Mutating a minibinder against a nucleoside diphosphate kinase regulator

Our target is a nucleoside diphosphate kinase regulator from Sphingomonadales, or possibly one domain of it: MSPDSPLVATAQPPLHVIDTEYDRIADLAMRVSASEPVLAQRLMDELDRADVHAAGDLPPGVVTLNAQVDFVDEGSGSRRSVRLVLPAEADVAAGKVSILTPVGAGLIGMSEGGAILWPDREGQPRTLRIVRVVPAQA

We start from this 75-residue helical minibinder: SNLKAAAEAGKISLSEEEKEEKAKVLVERMKDYSLDELYDFFHSQFKEKFTMRTFFDIYVILLGKWMEAKAKAAQ

The predicted pose of the binder on its target:
């Protein structure tokens, strides 16, 4: 396992996905199957276990595409924030994390209160708790 | 509410053996396609026919066979 270790630390949190994003993520996984076969399989496995909702029925606090996600490192109290984006919009310096990364794939469909593992500078996993999700504006 | 069951209603699910056979037949038609043509044709023909899992699994097998055919033709 690379420094992109499994990012979900909590047992069996449900995943929630908007129906239109379900289709977009599935299409993306298909399109990258040649270049990113492991990640494509992971995304499809996540879509398989997700609950799919119309946009108006999505539970609050769910990470969707273009959402801003605020975290707290539970050990240090440090805060981080990222925006989950499609690959073409990725910009690590601006805090835009591609869904086609282990971190991004781990975030999609998660809810506030969930936790992820994020490697620090030295490659050691840190537990970061999602404390706020700001969805994309319509 | 969970829309997945409704979205999958009426779509076909195949066994692993059937997925393999489907991909085998398809690659003979499509071995000269570009990667974009391969995906676009497969998507247009089968997206609504198969469950999402079956659709994805056939495509992955097809892609592997297609890459193998392209590599052999380049020798």

The site spans the target's helices from Asp19 to Arg49 and a strand from Asp51 to His53. The binder's N-terminus lies along the strand, while its third and fourth helices cover the surface around target Met30. All structures and binding effects here are computed predictions, and none is measured.

Each candidate is made from the best design so far, the template, and compared with it. Mutated residues always belong to the binder, and the partners they touch belong to the target.

We begin with p.His43Lys, in the third helix, where the histidine grazes target Asp27. This is predicted to diminish binding sharply, and no reliable complex emerges. Lysine beside an acid looks reasonable, and so faint a contact does not explain the result.

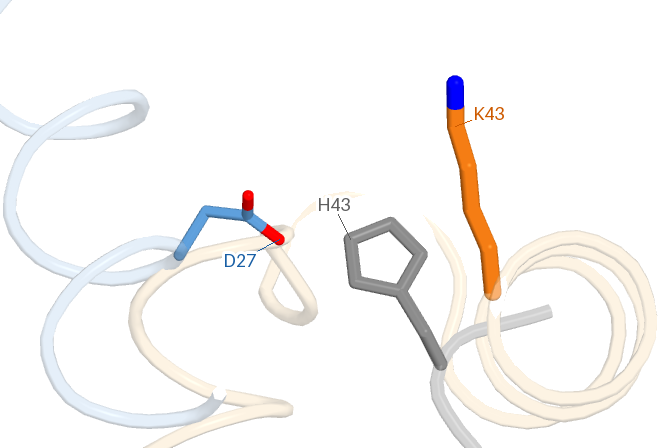
Here p.His43Lys is overlaid on the template's pose near Asp27, with the old side chain gray, the new one orange and target residues blue. These views use one predicted model apiece and draw its polar contacts as dashes; some don't hold up in repeat predictions, and the text doesn't count them.

Now take p.Asn2Val. This loop asparagine rests against target Asp51 and hydrogen-bonds to it and to the backbone of Val52. The mutation is predicted to be strongly deleterious, leaving the pose uncertain. Valine's side chain cannot hydrogen-bond, which probably matters at this strand edge.

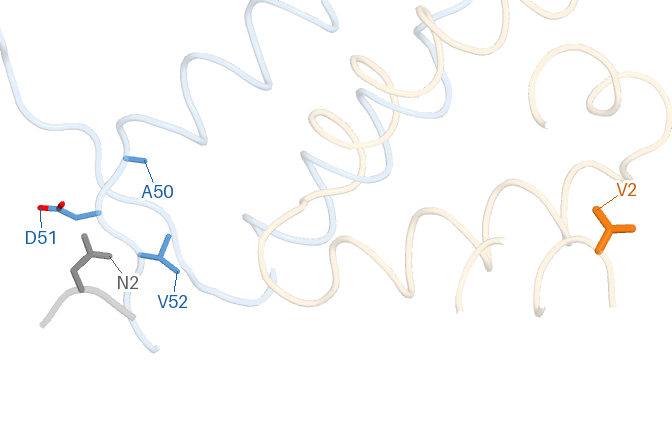
The p.Asn2Val mutation is overlaid on the template's pose beside target Ala50, Asp51 and Val52.

In the fourth helix, p.Tyr59Met replaces a ring lying on target Met30. Binding is predicted to diminish. Methionine still touches Met30, while binder Phe42 loses that contact and binder Lys47 gains a salt bridge to target Asp27. A flexible chain may cover this patch less well than tyrosine.

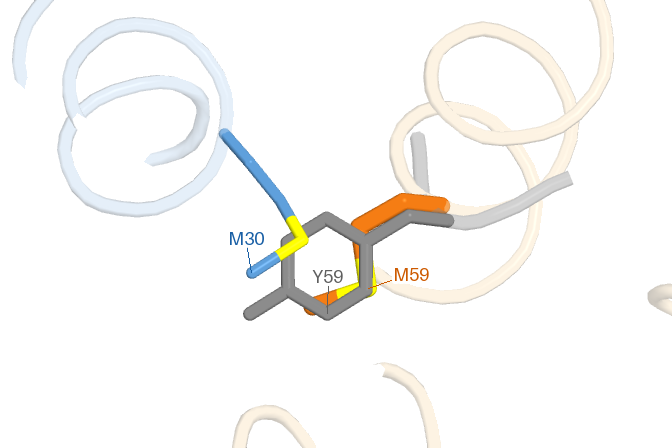
We see p.Tyr59Met next to target Met30.

The next candidate pairs p.Asn2Ser, at the strand, with p.Arg53Tyr, which removes salt bridges to target Asp45 and Asp48. Together they are predicted to diminish binding greatly. Serine only brushes Val52. Tyrosine hydrogen-bonds to Gln41 and Asp45 and lies against Met44 and Asp48, but carries no charge. Binder Phe42 and Phe56 also lose packing, and either mutation could be responsible.

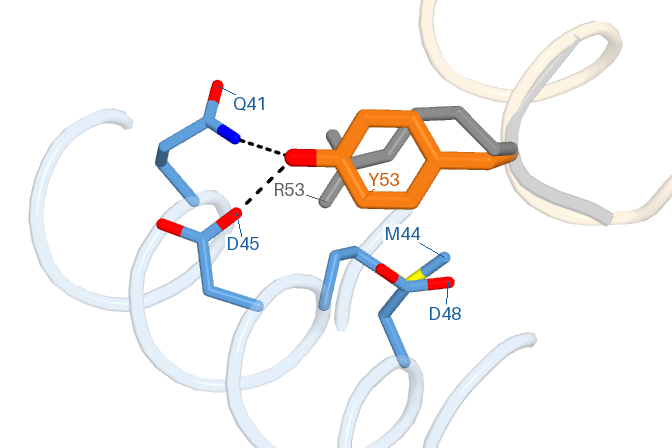
This view shows p.Arg53Tyr among target Gln41, Met44, Asp45 and Asp48.

Now p.Arg53Tyr comes with p.Asp40Ala and p.Phe55Ala. Besides the arginine's salt bridges, these positions supply a faint contact with target Arg31 and packing on Met30, respectively. The set is predicted to be highly deleterious. Tyrosine finds the same partners as before, Ala40 of the binder makes no lasting contact, and Ala55 hardly reaches Met30. Lost charge and lost bulk may both count.

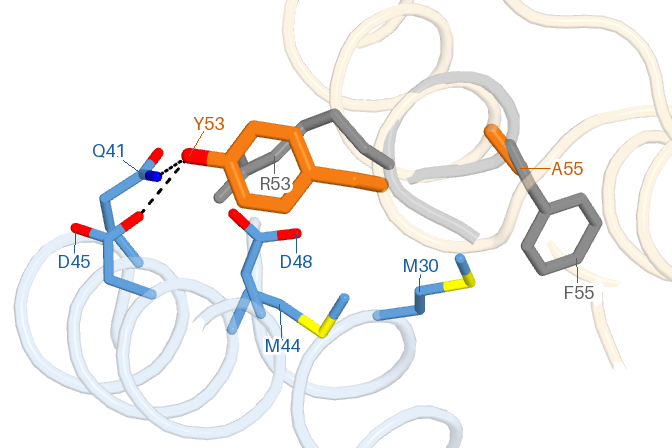
Both p.Arg53Tyr and p.Phe55Ala appear with target Met30, Met44, Asp45 and Asp48.

What about p.Phe42Ile, at another ring resting on target Met30? It is predicted to be neutral, so the template stays. Isoleucine has no persistent target contact, and binder Lys47 again pairs with target Asp27. Either the ring contributes little or the salt bridge compensates.

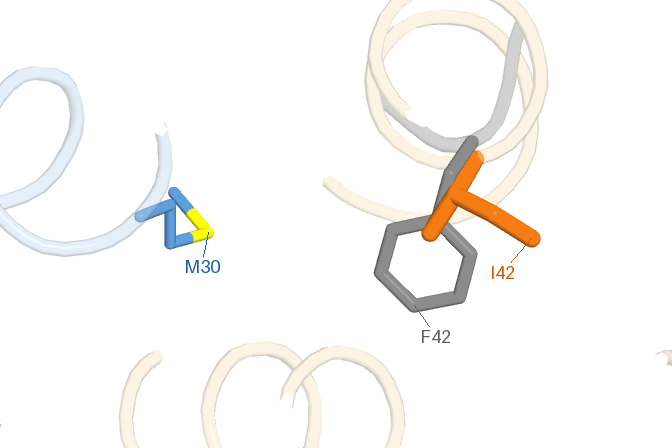
Target Met30 is drawn beside p.Phe42Ile.

Consider p.Lys47Gly with p.Tyr59Phe. In the template, the lysine grazes target Asp23 and the tyrosine covers Met30. The pair is predicted to diminish binding severely, with no dependable pose. Glycine may loosen the helix, or the missing hydroxyl may matter; we cannot separate them.

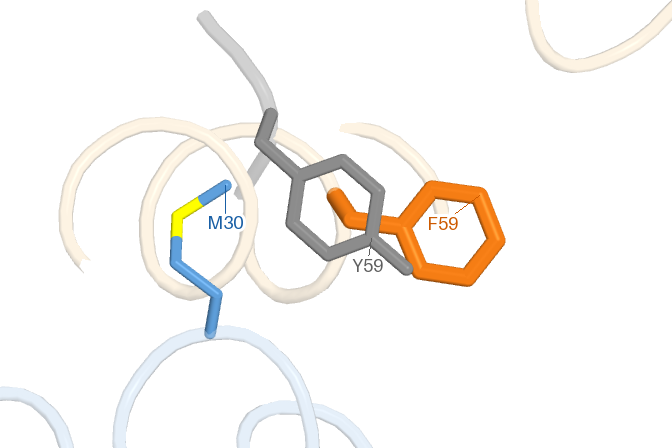
Here p.Tyr59Phe is placed on the template's pose by target Met30.

In the first helix we try p.Leu3Val and p.Lys4Trp. The leucine contacts target Asp19, Val52, His53 and Ala54, with a backbone hydrogen bond to Val52. The lysine lies on Tyr22 and Val52 and hydrogen-bonds to the backbones of Leu47, Asp48 and Ala50. This candidate is predicted to be very deleterious, and its placement is unresolved. Tryptophan probably cannot replace an amine nestled among carbonyls, though valine may contribute.

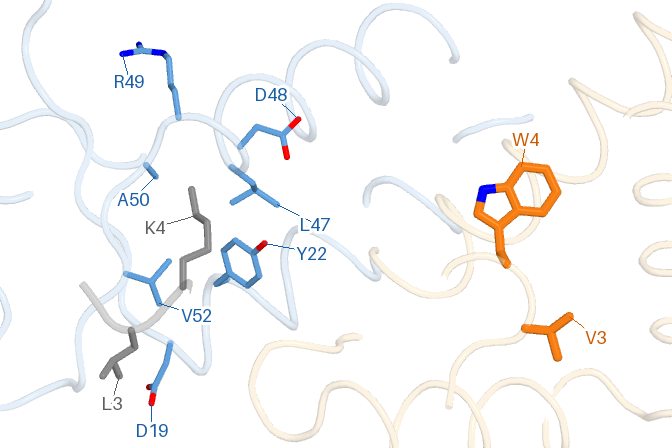
Overlaid on the template's pose, p.Leu3Val and p.Lys4Trp face target Asp19, Tyr22, Leu47 to Ala50, and Val52.

With p.Asn2Met we return to the asparagine bonded to target Asp51 and Val52. Binding is predicted to diminish steeply, and no convincing complex forms. Like valine, methionine lacks the amide that seems to secure this end.

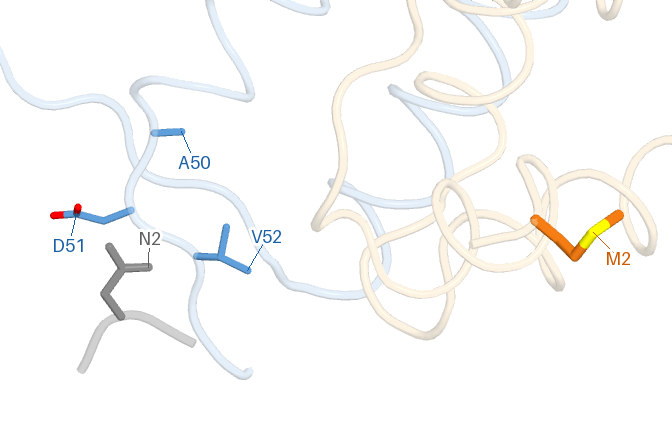
The p.Asn2Met mutation sits on the template's pose near target Ala50, Asp51 and Val52.

Next come p.Ser1Ala, p.Leu3Ala and p.Leu63Val. The serine skims target Val52 and His53, Leu3 lies along the strand, and Leu63 rests on Ser33 and Ala34. The combination is predicted to be neutral and is not carried forward. Ala1 and Val63 make only glancing contacts, but Ala3 keeps its packing and backbone bond with Val52. Perhaps the backbone matters more there than the side chain.

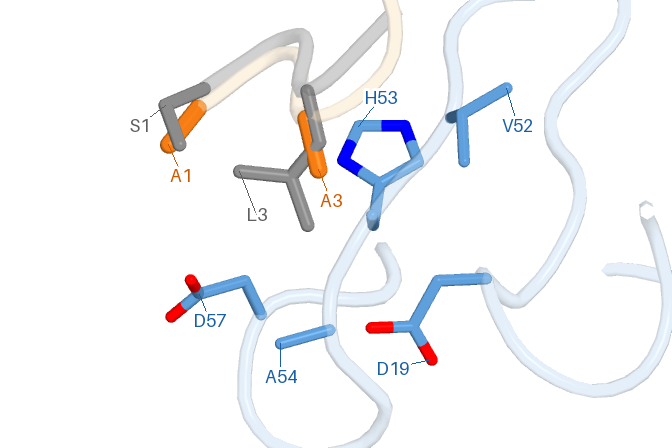
We see p.Ser1Ala and p.Leu3Ala with target Asp19, Val52, His53, Ala54 and Asp57.

The mutation p.Arg53Lys keeps the positive charge that pairs with target Asp45 and Asp48. It is predicted to be strongly deleterious, without a trustworthy pose. Charge alone seems insufficient: arginine's longer reach and broad guanidinium group may be needed to span both acids.

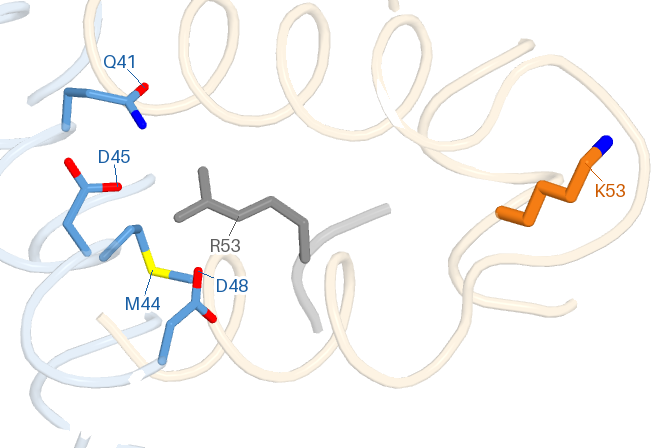
Laid onto the template's pose, p.Arg53Lys faces target Gln41, Met44, Asp45 and Asp48.

Another candidate combines p.Asn2Leu, at the hydrogen bonds to target Asp51 and Val52, with p.Leu63Trp, over Ser33 and Ala34. These are predicted to diminish binding drastically, and the pose is uncertain. Losing the asparagine could suffice, so we learn little about tryptophan.

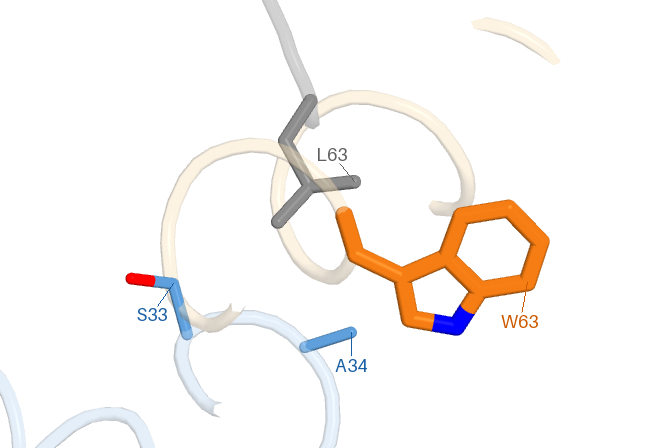
Here p.Leu63Trp is overlaid on the template's pose at target Ser33 and Ala34.

Now p.Phe42Leu and p.Tyr59Arg replace two rings that touch target Met30. The prediction is deleterious. Leucine makes no stable contact, while arginine lies on Met30 and hydrogen-bonds to its backbone. Since isoleucine was tolerated at 42, the tyrosine's loss is the likelier cause.

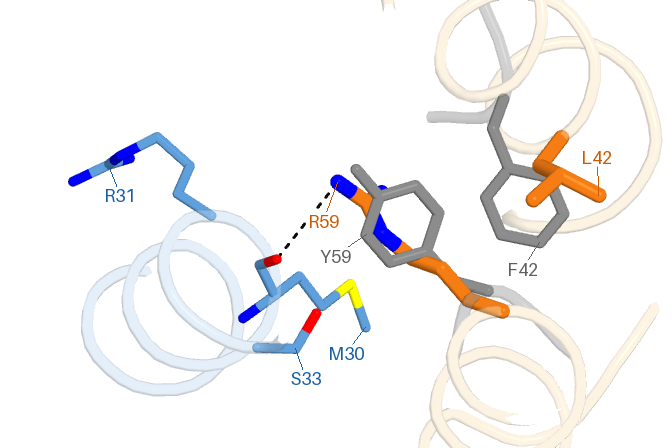
Target Met30, Arg31 and Ser33 accompany p.Phe42Leu and p.Tyr59Arg.

Take p.Tyr39Ile, p.Arg53Glu and p.Phe55His together. The tyrosine hydrogen-bonds to target Asp27 and covers Met30 and Arg31, the arginine bridges Asp45 and Asp48, and the phenylalanine meets Met30. Binding is predicted to diminish greatly, with no settled arrangement. Glutamate facing two acids suggests repulsion, although nothing isolates it.

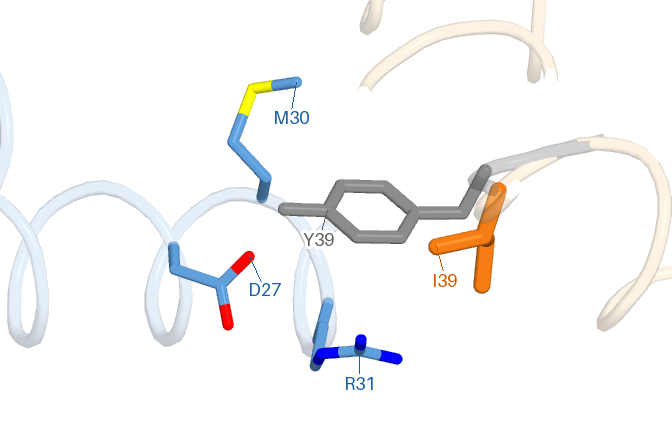
On the template's pose, p.Tyr39Ile is drawn with target Asp27, Met30 and Arg31.

Then we have p.Asn2Arg, p.Lys4Met and p.Asp40Trp. The first two positions hydrogen-bond around the start of the target strand, and the third grazes Arg31. This set is predicted to be highly deleterious, again without a reliable pose. Disrupting the N-terminal hydrogen bonds is a plausible cause.

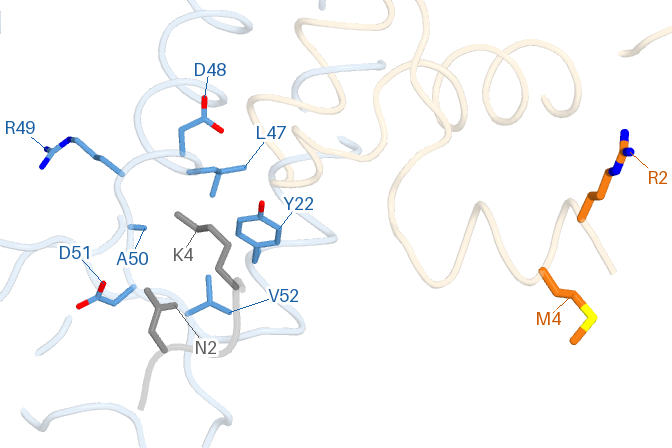
Overlaid on the template's pose, p.Asn2Arg and p.Lys4Met neighbor target Tyr22 and Leu47 to Val52.

Further along the fourth helix are p.Val60Asn and p.Met67Arg. The valine brushes target Ser33, and the methionine has no lasting partner. The pair is predicted to boost binding and becomes the template. Asparagine hydrogen-bonds to Ser33, arginine lies on Ala34 and bonds to its backbone, and binder Leu35 also reaches Ala34. Polar groups seem to suit this helix end, though the credit is shared.

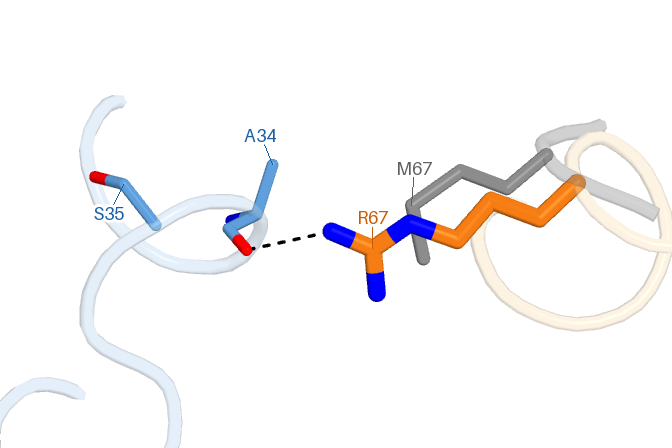
We see p.Met67Arg beside target Ala34 and Ser35.

On that template, p.Met52Lys changes a residue resting on target Ala26. It is predicted to be beneficial and is carried forward. Lysine packs against Tyr22, Asp23 and Ala26 and forms a salt bridge with Asp23. Its hydrocarbon stem probably does the methionine's job while its tip adds charge pairing.

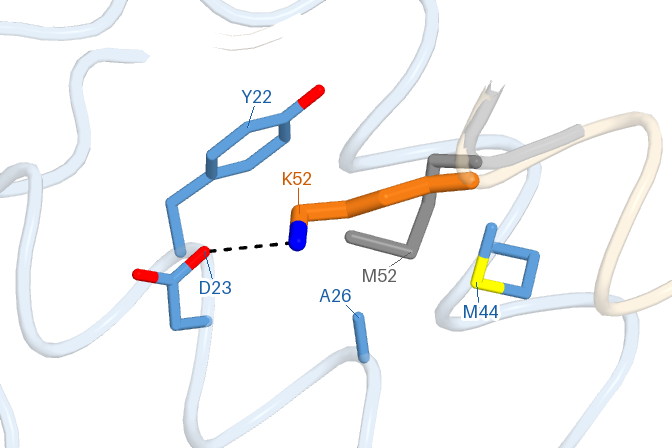
The p.Met52Lys mutation appears among target Tyr22, Asp23, Ala26 and Met44.

To this we add p.Ala7Leu, p.Glu16Pro and p.Phe55Leu. The alanine barely reaches target Tyr22, the glutamate has no steady partner, and the phenylalanine sits on Met30. Together they are predicted to boost binding, and all are kept. Leu7 covers Asp19 and Tyr22, Leu55 retains Met30, and Pro16 stays out of contact. Binder His43 now hydrogen-bonds to target Asp27 and touches Met30. Fuller packing may explain the gain, but no mutation is isolated.

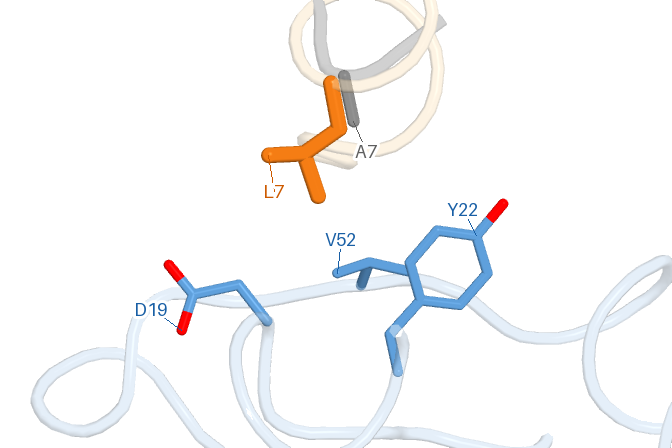
Here p.Ala7Leu is shown with target Asp19, Tyr22 and Val52.

This is the best design overall, carrying p.Ala7Leu, p.Glu16Pro, p.Met52Lys, p.Phe55Leu, p.Val60Asn and p.Met67Arg. It has a confidently modelled interface and is predicted to bind far better than the start: SNLKAALEAGKISLSPEEKEEKAKVLVERMKDYSLDELYDFFHSQFKEKFTKRTLFDIYNILLGKWREAKAKAAQ

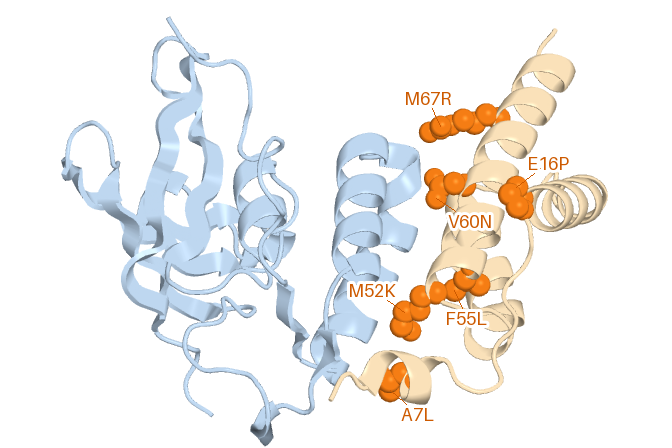
The final complex shows the target in pale blue, the binder in pale orange and the changed side chains as orange spheres.

So what does this target want? At its strand, the predictions favor the binder's Asn2 amide and a backbone bond from position 3, with the Lys4 amine reaching nearby carbonyls. Its acids favor particular partners: Arg53 for Asp45 and Asp48, Lys52 for Asp23, and His43 and Lys47 for Asp27.

Around target Met30, the predictions favor hydrophobic cover from binder Tyr39, Leu55, Tyr59 and the never-mutated Phe56, with some latitude at 42. At the edges, on evidence from combined mutations, they favor Leu7 against target Tyr22 and the polar Asn60 and Arg67 at Ser33 and Ala34. They argue against hydrophobic residues at binder position 2, replacing Tyr59, and lysine at 43 or 53, however well its charge seems to fit.